Side-chain changes in an antibody Fv against the toxin RelE

The target is the bacterial toxin RelE: MRCSLISKVKLGEFWERHSDAEDALRDWYNFASKANWKNLVEVQGRYPKAEAVGNFTVFNIKGNKYRLIADINYSRQTIFVKYILSHAEYNKENWKNDPYF

The starting Fv, its heavy (H:) and light (L:) chains each numbered sequentially: VH: QVQLVQSGAEVKKPGASVKVSCKGSGYINTRRYIHWVRQAPGQRLEWIGEIDPKNGNTKYNQKFKGRVTLTVDISASTAYMELSSLRSEDTAVYYCARQGPQFTLRPLLIWGQGTLVTVSS VL: DVVMTQSPLSLPVTPGEPASISCRSSQSLVDSEGDNLLNWYLQKPGQSPQLLIYGASIRASGVPDRFSGSGSGTDFTLKISRVEAEDVGVYYCMQSLETPFTFGQGTKVEIK

Predicted structure:
């Protein structure tokens, strides 16, 4: 699946501030960019704890420490990384105010 | 916060060598490429080469053909550029720059303050 | 080597007015992932270059939103919506698609 330019920017900016997330996020990116996921069940084949929340798909990064929130378009084979959050930021649920949620 | 601090200005004679140092903060030199760029008076920026601090792998602009050597001392958080067989046209400000974290985009994000190298008889 | 060509080479501006700088490359700057590997730098008088724009259109952190980049393939543009006095200096485009990285000639922006 193709990740957008904005997604690459968000990944880079996040791991510059959170160096312990870099290896886990690079592994996610390398897998996702080569994946041909057709639906959430296929996503869950590699990421068993991935879940759909509204129009977004939520991934656990580095165990439960971080969450990656993505807008996955299965028909266009595109991924847009919306947010990368700490556990605490995720629980505040401000990301649910996104117009595309 | 990331900073690159370079060694001071140098005056050299033709045929000599110069070694410019570039000291980075903390652990920065291990995760990102270090580039070297120069600027002769009144001229455009010119890329010299790059080094991967993790493994020491280098690429050089062929215009410098064996006259340039890039190294890194990880324990000192310092990159070095050595330019040999100096000529008057090598008179320039030499910059080090750290590549940004966006692994596929490769911008030169953080720049040292520059080191003036003057080659004169 | 990829040749980078800027225009204009000199750009006198009135403060508060827009400015536009063109950069063309001798070959496409699109990588295998579809991104344009074109960067813009500002070198203020007596200072090191500073990154303004990367990926053709992404502002670096801390860069004011009056700076914007656009274009694709071989044709790129930097725009300043309202020029301020601190924007004076020489603007360079740079390609990072392949080594050696190469810069344009520079565009000197001055207050007239």
């Amino acid at each position: 699946m193709r990740c957008s330019l904005i997604s690459k920017v968000k990944l880079g900016e996040f791991w510059e501030r959170h160096s312990d997330a870099e290896d886990a996020l690079r592994d996610w990116y390398n897998f996702a960019s080569k994946a041909n996921w057709k639906n959430l069940v296929e996503v869950q084949g590699r990421y068993p704890k991935a879940e759909a929340v509204g129009n977004f798909t939520v991934f656990n990064i580095k165990g439960n420490k971080y969450r990656l929130i993505a807008d996955i378009n299965y028909s266009r084979q595109t991924i847009f990384v919306k947010y990368i959050l700490s556990h605490a930021e995720y629980n505040k649920e401000n990301w649910k105010n996104d117009p595309y949620f | 916060q990331v900073q690159l601090v370079q060694s001071g200005a140098e005056v050299k004679k033709p045929g000599a060598s110069v070694k410019v140092s570039c000291k980075g903060s903390g652990y920065i030199n291990t995760r990102r490429y270090i580039h070297w760029v120069r600027q002769a008076p009144g001229q455009r920026l010119e890329w010299i080469g790059e080094i991967d601090p993790k493994n020491g792998n280098t690429k050089y602009n062929q215009k410098f053909k064996g006259r340039v050597t890039l190294t890194v001392d990880i324990s000192a958080s310092t990159a070095y550029m050595e330019l040999s067989s100096l000529r008057s046209e090598d008179t320039a400000v030499y910059y080090c720059a750290r590549q940004g974290p966006q692994f596929t985009l490769r911008p030169l994000l953080i720049w040292g303050q520059g080191t003036l190298v003057t080659v004169s008889s | 080597d990829v040749v980078m060509t800027q225009s204009p080479l000199s750009l006198p501006v009135t403060p508060g007015e827009p400015a536009s700088i063109s950069c063309r490359s001798s070959q496409s700057l699109v990588d295998s992932e579809g991104d344009n590997l074109l960067n813009w730098y500002l070198q203020k008088p007596g200072q090191s270059p500073q990154l303004l724009i990367y990926g053709a259109s992404i502002r670096a952190s801390g860069v004011p939103d009056r700076f914007s980049g656009s274009g694709s393939g071989t044709d790129f543009t930097l725009k300043i919506s309202r020029v301020e006095a601190e924007d004076v200096g020489v603007y360079y485009c740079m390609q990072s698609l392949e080594t050696p990285f190469t810069f344009g000639q520079g565009t000197k922006v001055e207050i007239k």

All structures and effects on binding described here are a prediction model's estimates, presumably reasonable but never measured.

The first design makes the change H:P107->T in CDR-H3, and predicted affinity rises. Neither residue keeps a steady contact with RelE, but H:Q102, in the same loop, now rests against target G12. Removing the rigid proline may let the loop settle differently. This design becomes the running best.

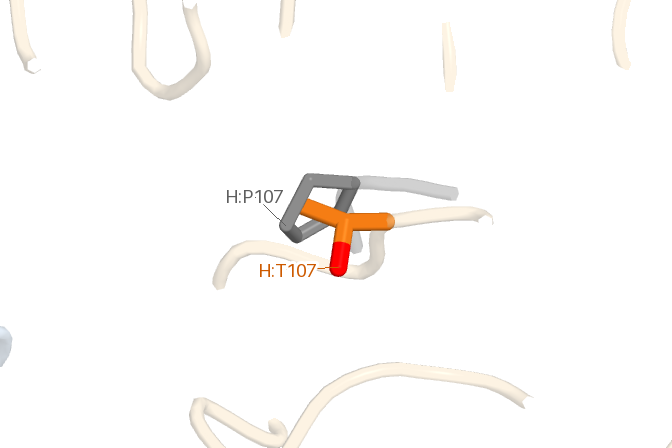
H:P107->T, with the old side chain in gray and the new in orange; target residues, blue in close-ups, are too distant to appear here. In every panel, a dashed line is a polar contact in that particular model; the discussion ignores those that don't recur across predictions.

With H:R32->Y + L:E33->V + L:S57->R, predicted affinity falls sharply. In the running best, H:R32 of CDR-H1 forms salt bridges with target E16 and E22, while L:E33 of CDR-L1 pairs with target K8 and hydrogen-bonds to Y29. L:S57 of CDR-L2 only grazes target L5. The variant cannot be placed reliably on RelE. Removing two paired charges is a plausible cause, though the three changes cannot be separated.

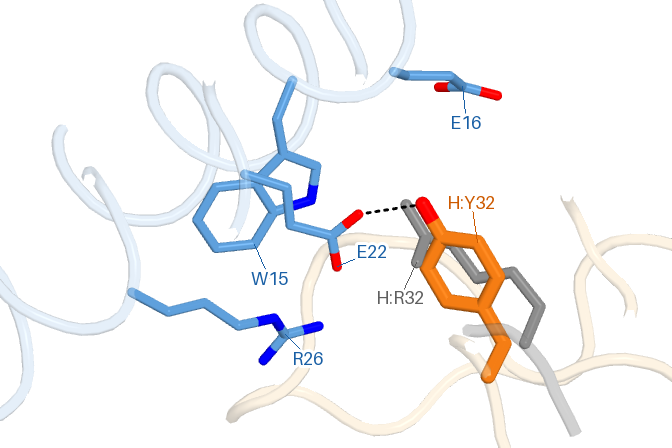
H:R32->Y beside target W15, E16, E22 and R26.

L:I58->L, in CDR-L2, brings a large fall in predicted affinity. Leucine lies against target L5 and V9 just as isoleucine does, and the only loss is elsewhere, between H:Q102 and target G12. The branching of the side chain may matter on this hydrophobic patch, but the contacts do not explain so large an effect.

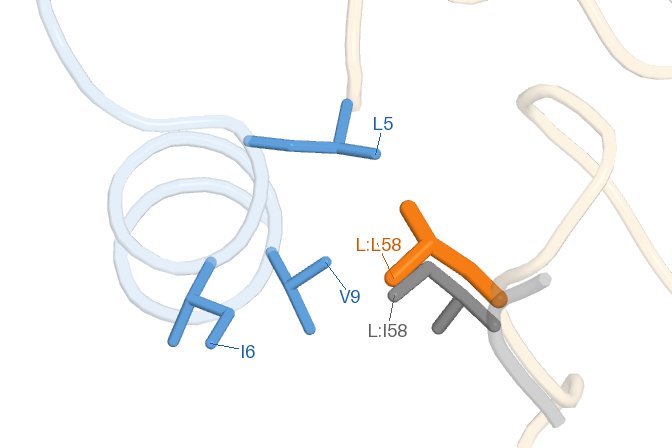
L:I58->L with target L5, I6 and V9.

The next design combines H:F103->Y + L:E33->T + L:G34->W + L:I58->A, and predicted affinity falls far below the running best. No dependable pose emerges, so only the old contacts offer clues. H:F103 in CDR-H3 lies against target W15, R26 and Y29, and tyrosine retains its ring. Threonine, however, cannot form the salt bridge to target K8, alanine has little bulk to cover L5 and V9, and tryptophan may crowd the spot where glycine brushes R2. Any of these could contribute.

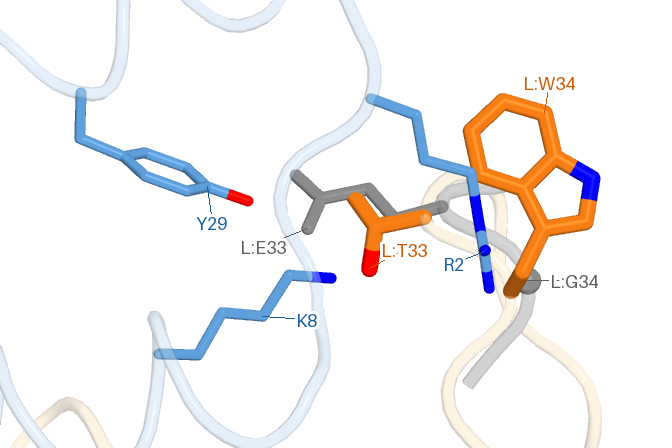
L:E33->T + L:G34->W, laid onto the earlier design's pose, near target R2, K8 and Y29.

On its own, H:R32->N makes predicted affinity fall steeply. The model finds no convincing arrangement of the complex. Asparagine is short and neutral, so it presumably cannot replace an arginine that reaches the carboxylates of both E16 and E22 on the target.

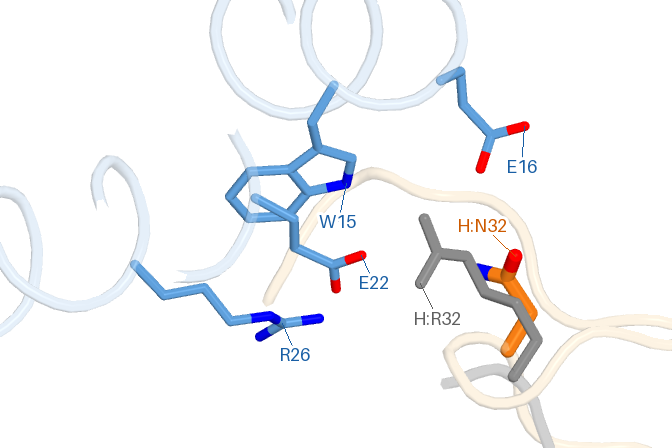
H:R32->N among target W15, E16, E22 and R26.

H:R32->P alters the same position, and again the fall in predicted affinity is large. The binding geometry is left uncertain. Proline removes the charge and may also distort CDR-H1. Although the arginine sits close to the like-charged target R26, its salt bridges appear to outweigh that repulsion.

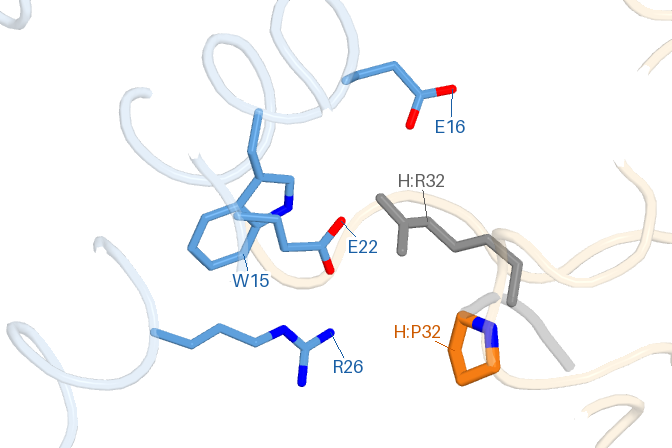
H:R32->P, superimposed on the earlier design's pose, with target W15, E16, E22 and R26.

For H:R32->H + H:Q102->F + L:E33->D + L:I58->M, predicted affinity falls. Histidine hydrogen-bonds to target E16 but gives up the salt bridges. Phenylalanine extends the contact of H:102 from target G12 to K8, L11, W15 and Y29. Aspartate preserves the links to target K8 and Y29, and methionine covers L5 and I6 instead of L5 and V9. The lost arginine is a likely cost, which the added packing may partly offset.

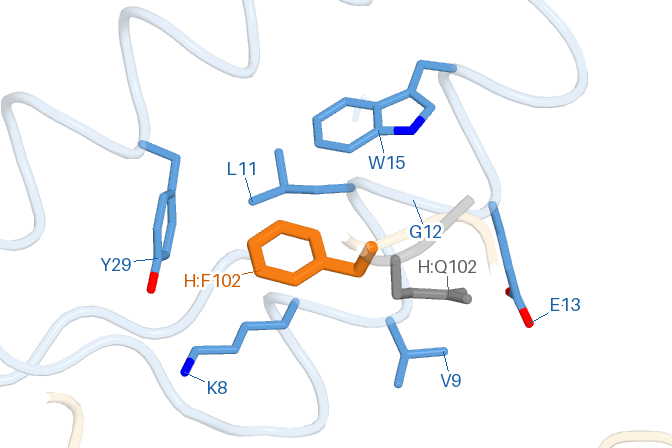
H:Q102->F with target K8, V9, L11, G12, E13, W15 and Y29.

Combining H:F103->Y + L:V30->L + L:E33->D + L:E98->P gives a rise in predicted affinity. Tyrosine keeps the ring against target W15, R26 and Y29 and adds a hydrogen bond to N30. The shorter acid at L:33 loses target Y29 but holds the salt bridge to K8 and nestles against that lysine, as H:L105 now does too. L:30 in CDR-L1 and L:98 in CDR-L3 make no lasting contact before or after. The new hydrogen bond and the packing around target K8 may both help, though neither is isolated. All four changes pass into the running best.

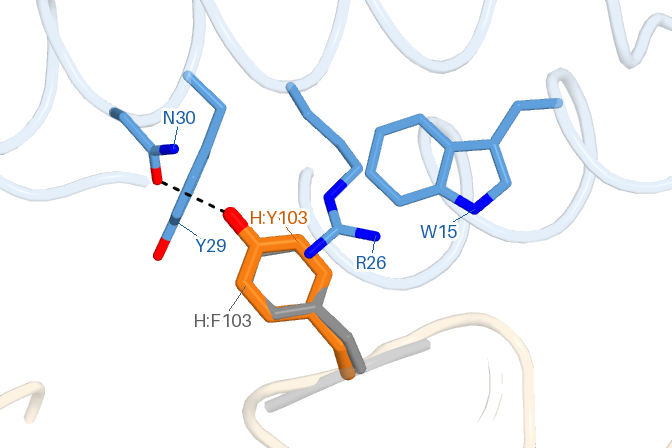
H:F103->Y with target W15, R26, Y29 and N30.

Under H:R31->W + H:P101->R + H:Q102->W + L:S57->V, predicted affinity falls a long way. In the running best, H:R31 of CDR-H1 pairs with target E22 and D23. H:P101 of CDR-H3 sits against target G12 and E16, and H:Q102 touches V9 and G12 and hydrogen-bonds to the V9 backbone. L:S57 is marginal. The variant has no trustworthy pose; lost salt bridges and two bulky neighbors pressed against a helix are possible reasons.

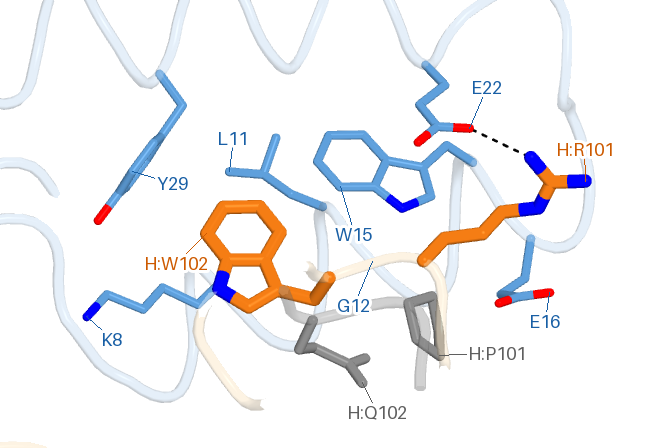
H:Q102->W + H:P101->R near target K8, L11, G12, W15, E16, E22 and Y29.

The design H:P101->R + H:Q102->F + H:Y103->F + L:D31->N shows a fall in predicted affinity. Arginine retains the proline's contacts, including a backbone hydrogen bond to target W15, and also reaches E13. H:F102 exchanges target V9 and G12 for K8, L11, W15 and Y29. The hydrogen bonds to target V9 and N30 disappear, as does a glancing contact between L:D31 of CDR-L1 and target K8. Touching more of the target evidently need not improve a design.

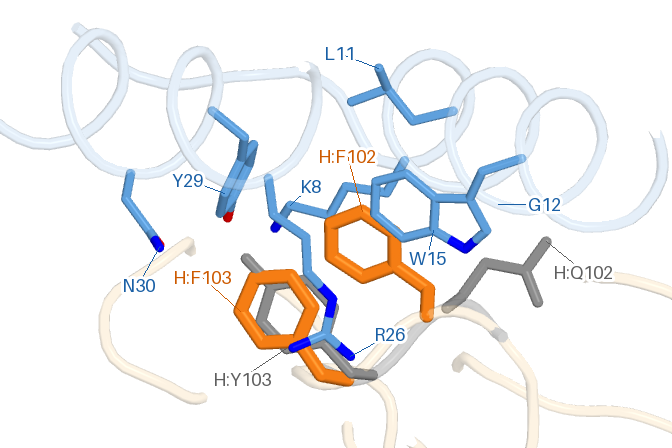
H:Q102->F + H:Y103->F with target K8, L11, G12, W15, R26, Y29 and N30.

When the changes are H:Y103->F + H:T107->E + L:I58->Y, predicted affinity also falls. The hydrogen bond to target N30 goes, and L:Y58 keeps target V9 but loses L5. H:107 still has no steady contact, yet its loop engages differently: H:Q102 leaves target V9 and G12 for K8, and H:T104 hydrogen-bonds to that lysine. H:R31 also comes near the positive target R26. The cost may be spread over several of these shifts.

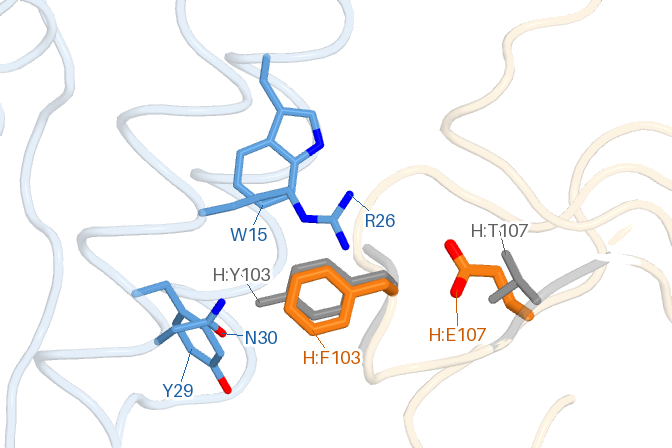
H:Y103->F + H:T107->E, shown with target W15, R26, Y29 and N30.

H:R31->K + H:Q102->F + H:Y103->F + L:I58->Y leaves predicted affinity about level, and the running best stands. Lysine keeps the salt bridge to target D23 but only touches E22. H:F103 loses target W15 and N30, and L:Y58 again loses L5. Meanwhile H:F102 trades the glutamine's contacts for target K8, L11, W15 and Y29. That largely hydrophobic packing may compensate for the losses, although no design tests it alone.

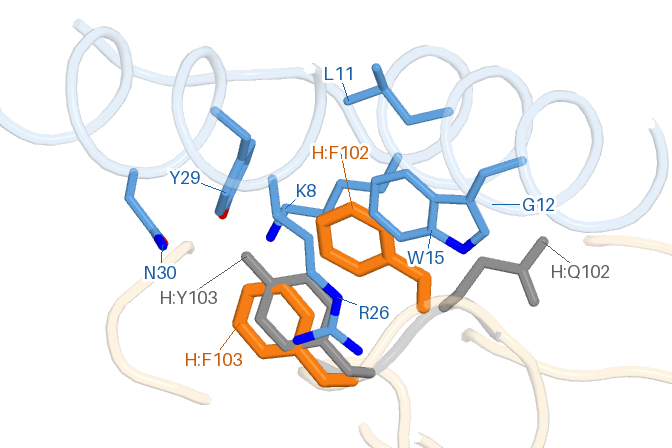
H:Q102->F + H:Y103->F amid target K8, L11, G12, W15, R26, Y29 and N30.

With H:R31->K + H:P101->D + H:Y103->F + L:D33->E, predicted affinity falls heavily. The complex cannot be modelled with confidence. H:K31 and H:F103 both occur in the preceding design, and L:E33 belongs to the starting one, so suspicion rests on H:D101. It would put a negative charge where proline lies against the acidic target E16, though the combination could also be responsible.

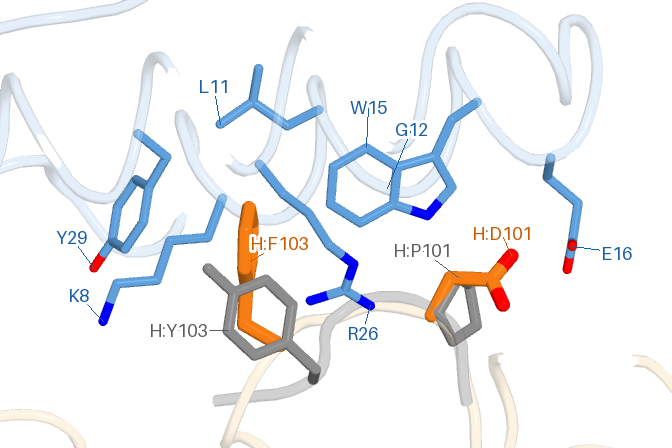
H:Y103->F + H:P101->D near target K8, L11, G12, W15, E16, R26 and Y29.

After L:P98->E, which restores the starting residue in CDR-L3, predicted affinity is essentially unchanged. Neither side chain engages RelE steadily, which suggests that this proline contributed little to the earlier rise. The running best keeps it.

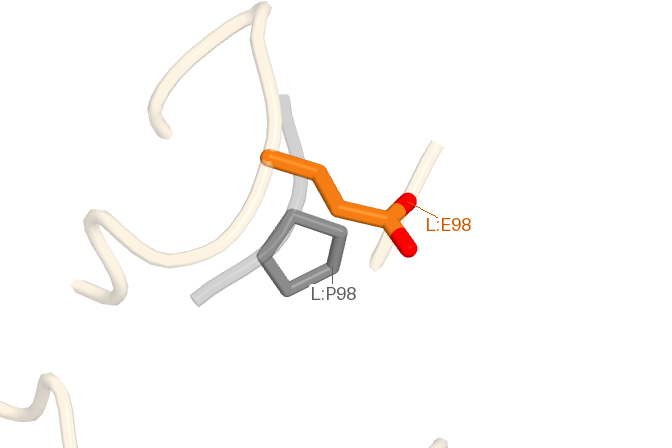
L:P98->E, with no target residue near enough to be drawn.

For H:N29->F + L:L30->V + L:Y54->I, predicted affinity rises. Only the framework position L:54 is in steady contact, with isoleucine replacing tyrosine against target V9, a reasonable match of aliphatic side chains. H:29 in CDR-H1 and L:30 in CDR-L1 could act through loop shape. Elsewhere, H:R31 gains a hydrogen bond to the backbone of target S19, and H:Q102 leaves V9 and G12 to lie against K8 and bond to its backbone. No single change can be credited, and all three are kept.

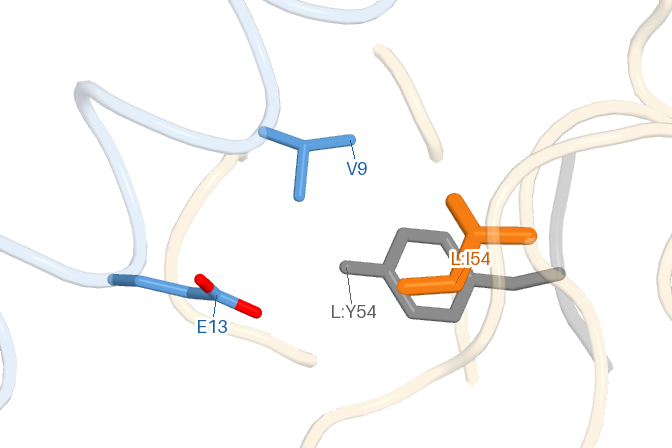
L:Y54->I beside target V9 and E13.

This design is the best overall, with predicted affinity far above the start. It differs from the starting Fv by H:N29->F + H:F103->Y + H:P107->T + L:E33->D + L:Y54->I + L:E98->P, and its interface is modelled with confidence.

Its sequence is: VH: QVQLVQSGAEVKKPGASVKVSCKGSGYIFTRRYIHWVRQAPGQRLEWIGEIDPKNGNTKYNQKFKGRVTLTVDISASTAYMELSSLRSEDTAVYYCARQGPQYTLRTLLIWGQGTLVTVSS VL: DVVMTQSPLSLPVTPGEPASISCRSSQSLVDSDGDNLLNWYLQKPGQSPQLLIIGASIRASGVPDRFSGSGSGTDFTLKISRVEAEDVGVYYCMQSLPTPFTFGQGTKVEIK

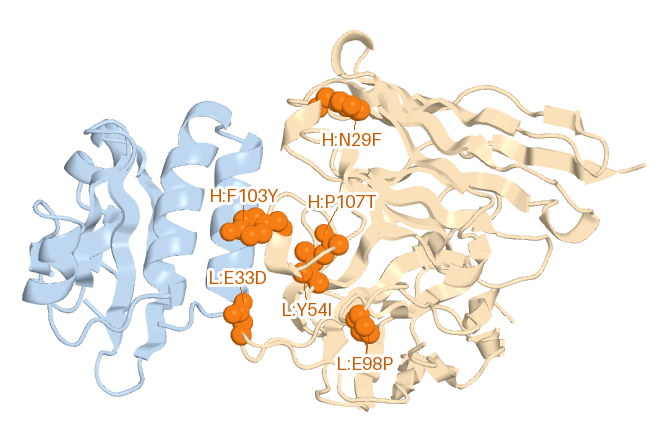
The whole final complex, with RelE in pale blue, the Fv in pale orange and the side chains that differ from the start as orange spheres.

Against RelE, the predictions favor complementary charges around a closely fitted CDR-H3. Arginines at H:31, H:32 and H:98 meet the acidic patch of target E16, E22 and D23, and every design that replaces H:R32 fares worse. Aspartates at L:33 and L:35 meet target K8 and R2. In CDR-H3, the preferred residues are proline at H:101 against target G12 and E16, threonine over proline at H:107, and an aromatic ring at H:103 against target W15, R26 and Y29. Tyrosine there also reaches N30, although phenylalanine can keep pace in combination with other changes. Aliphatic side chains at H:105, L:54 and L:58 cover the patch formed by target L5, I6 and V9, with isoleucine much preferred to leucine at L:58.

The predictions argue against removing the paired charges and, less certainly because the changes come in groups, against an acid or a bulky residue at H:101, tryptophan at L:34 and alanine at L:58.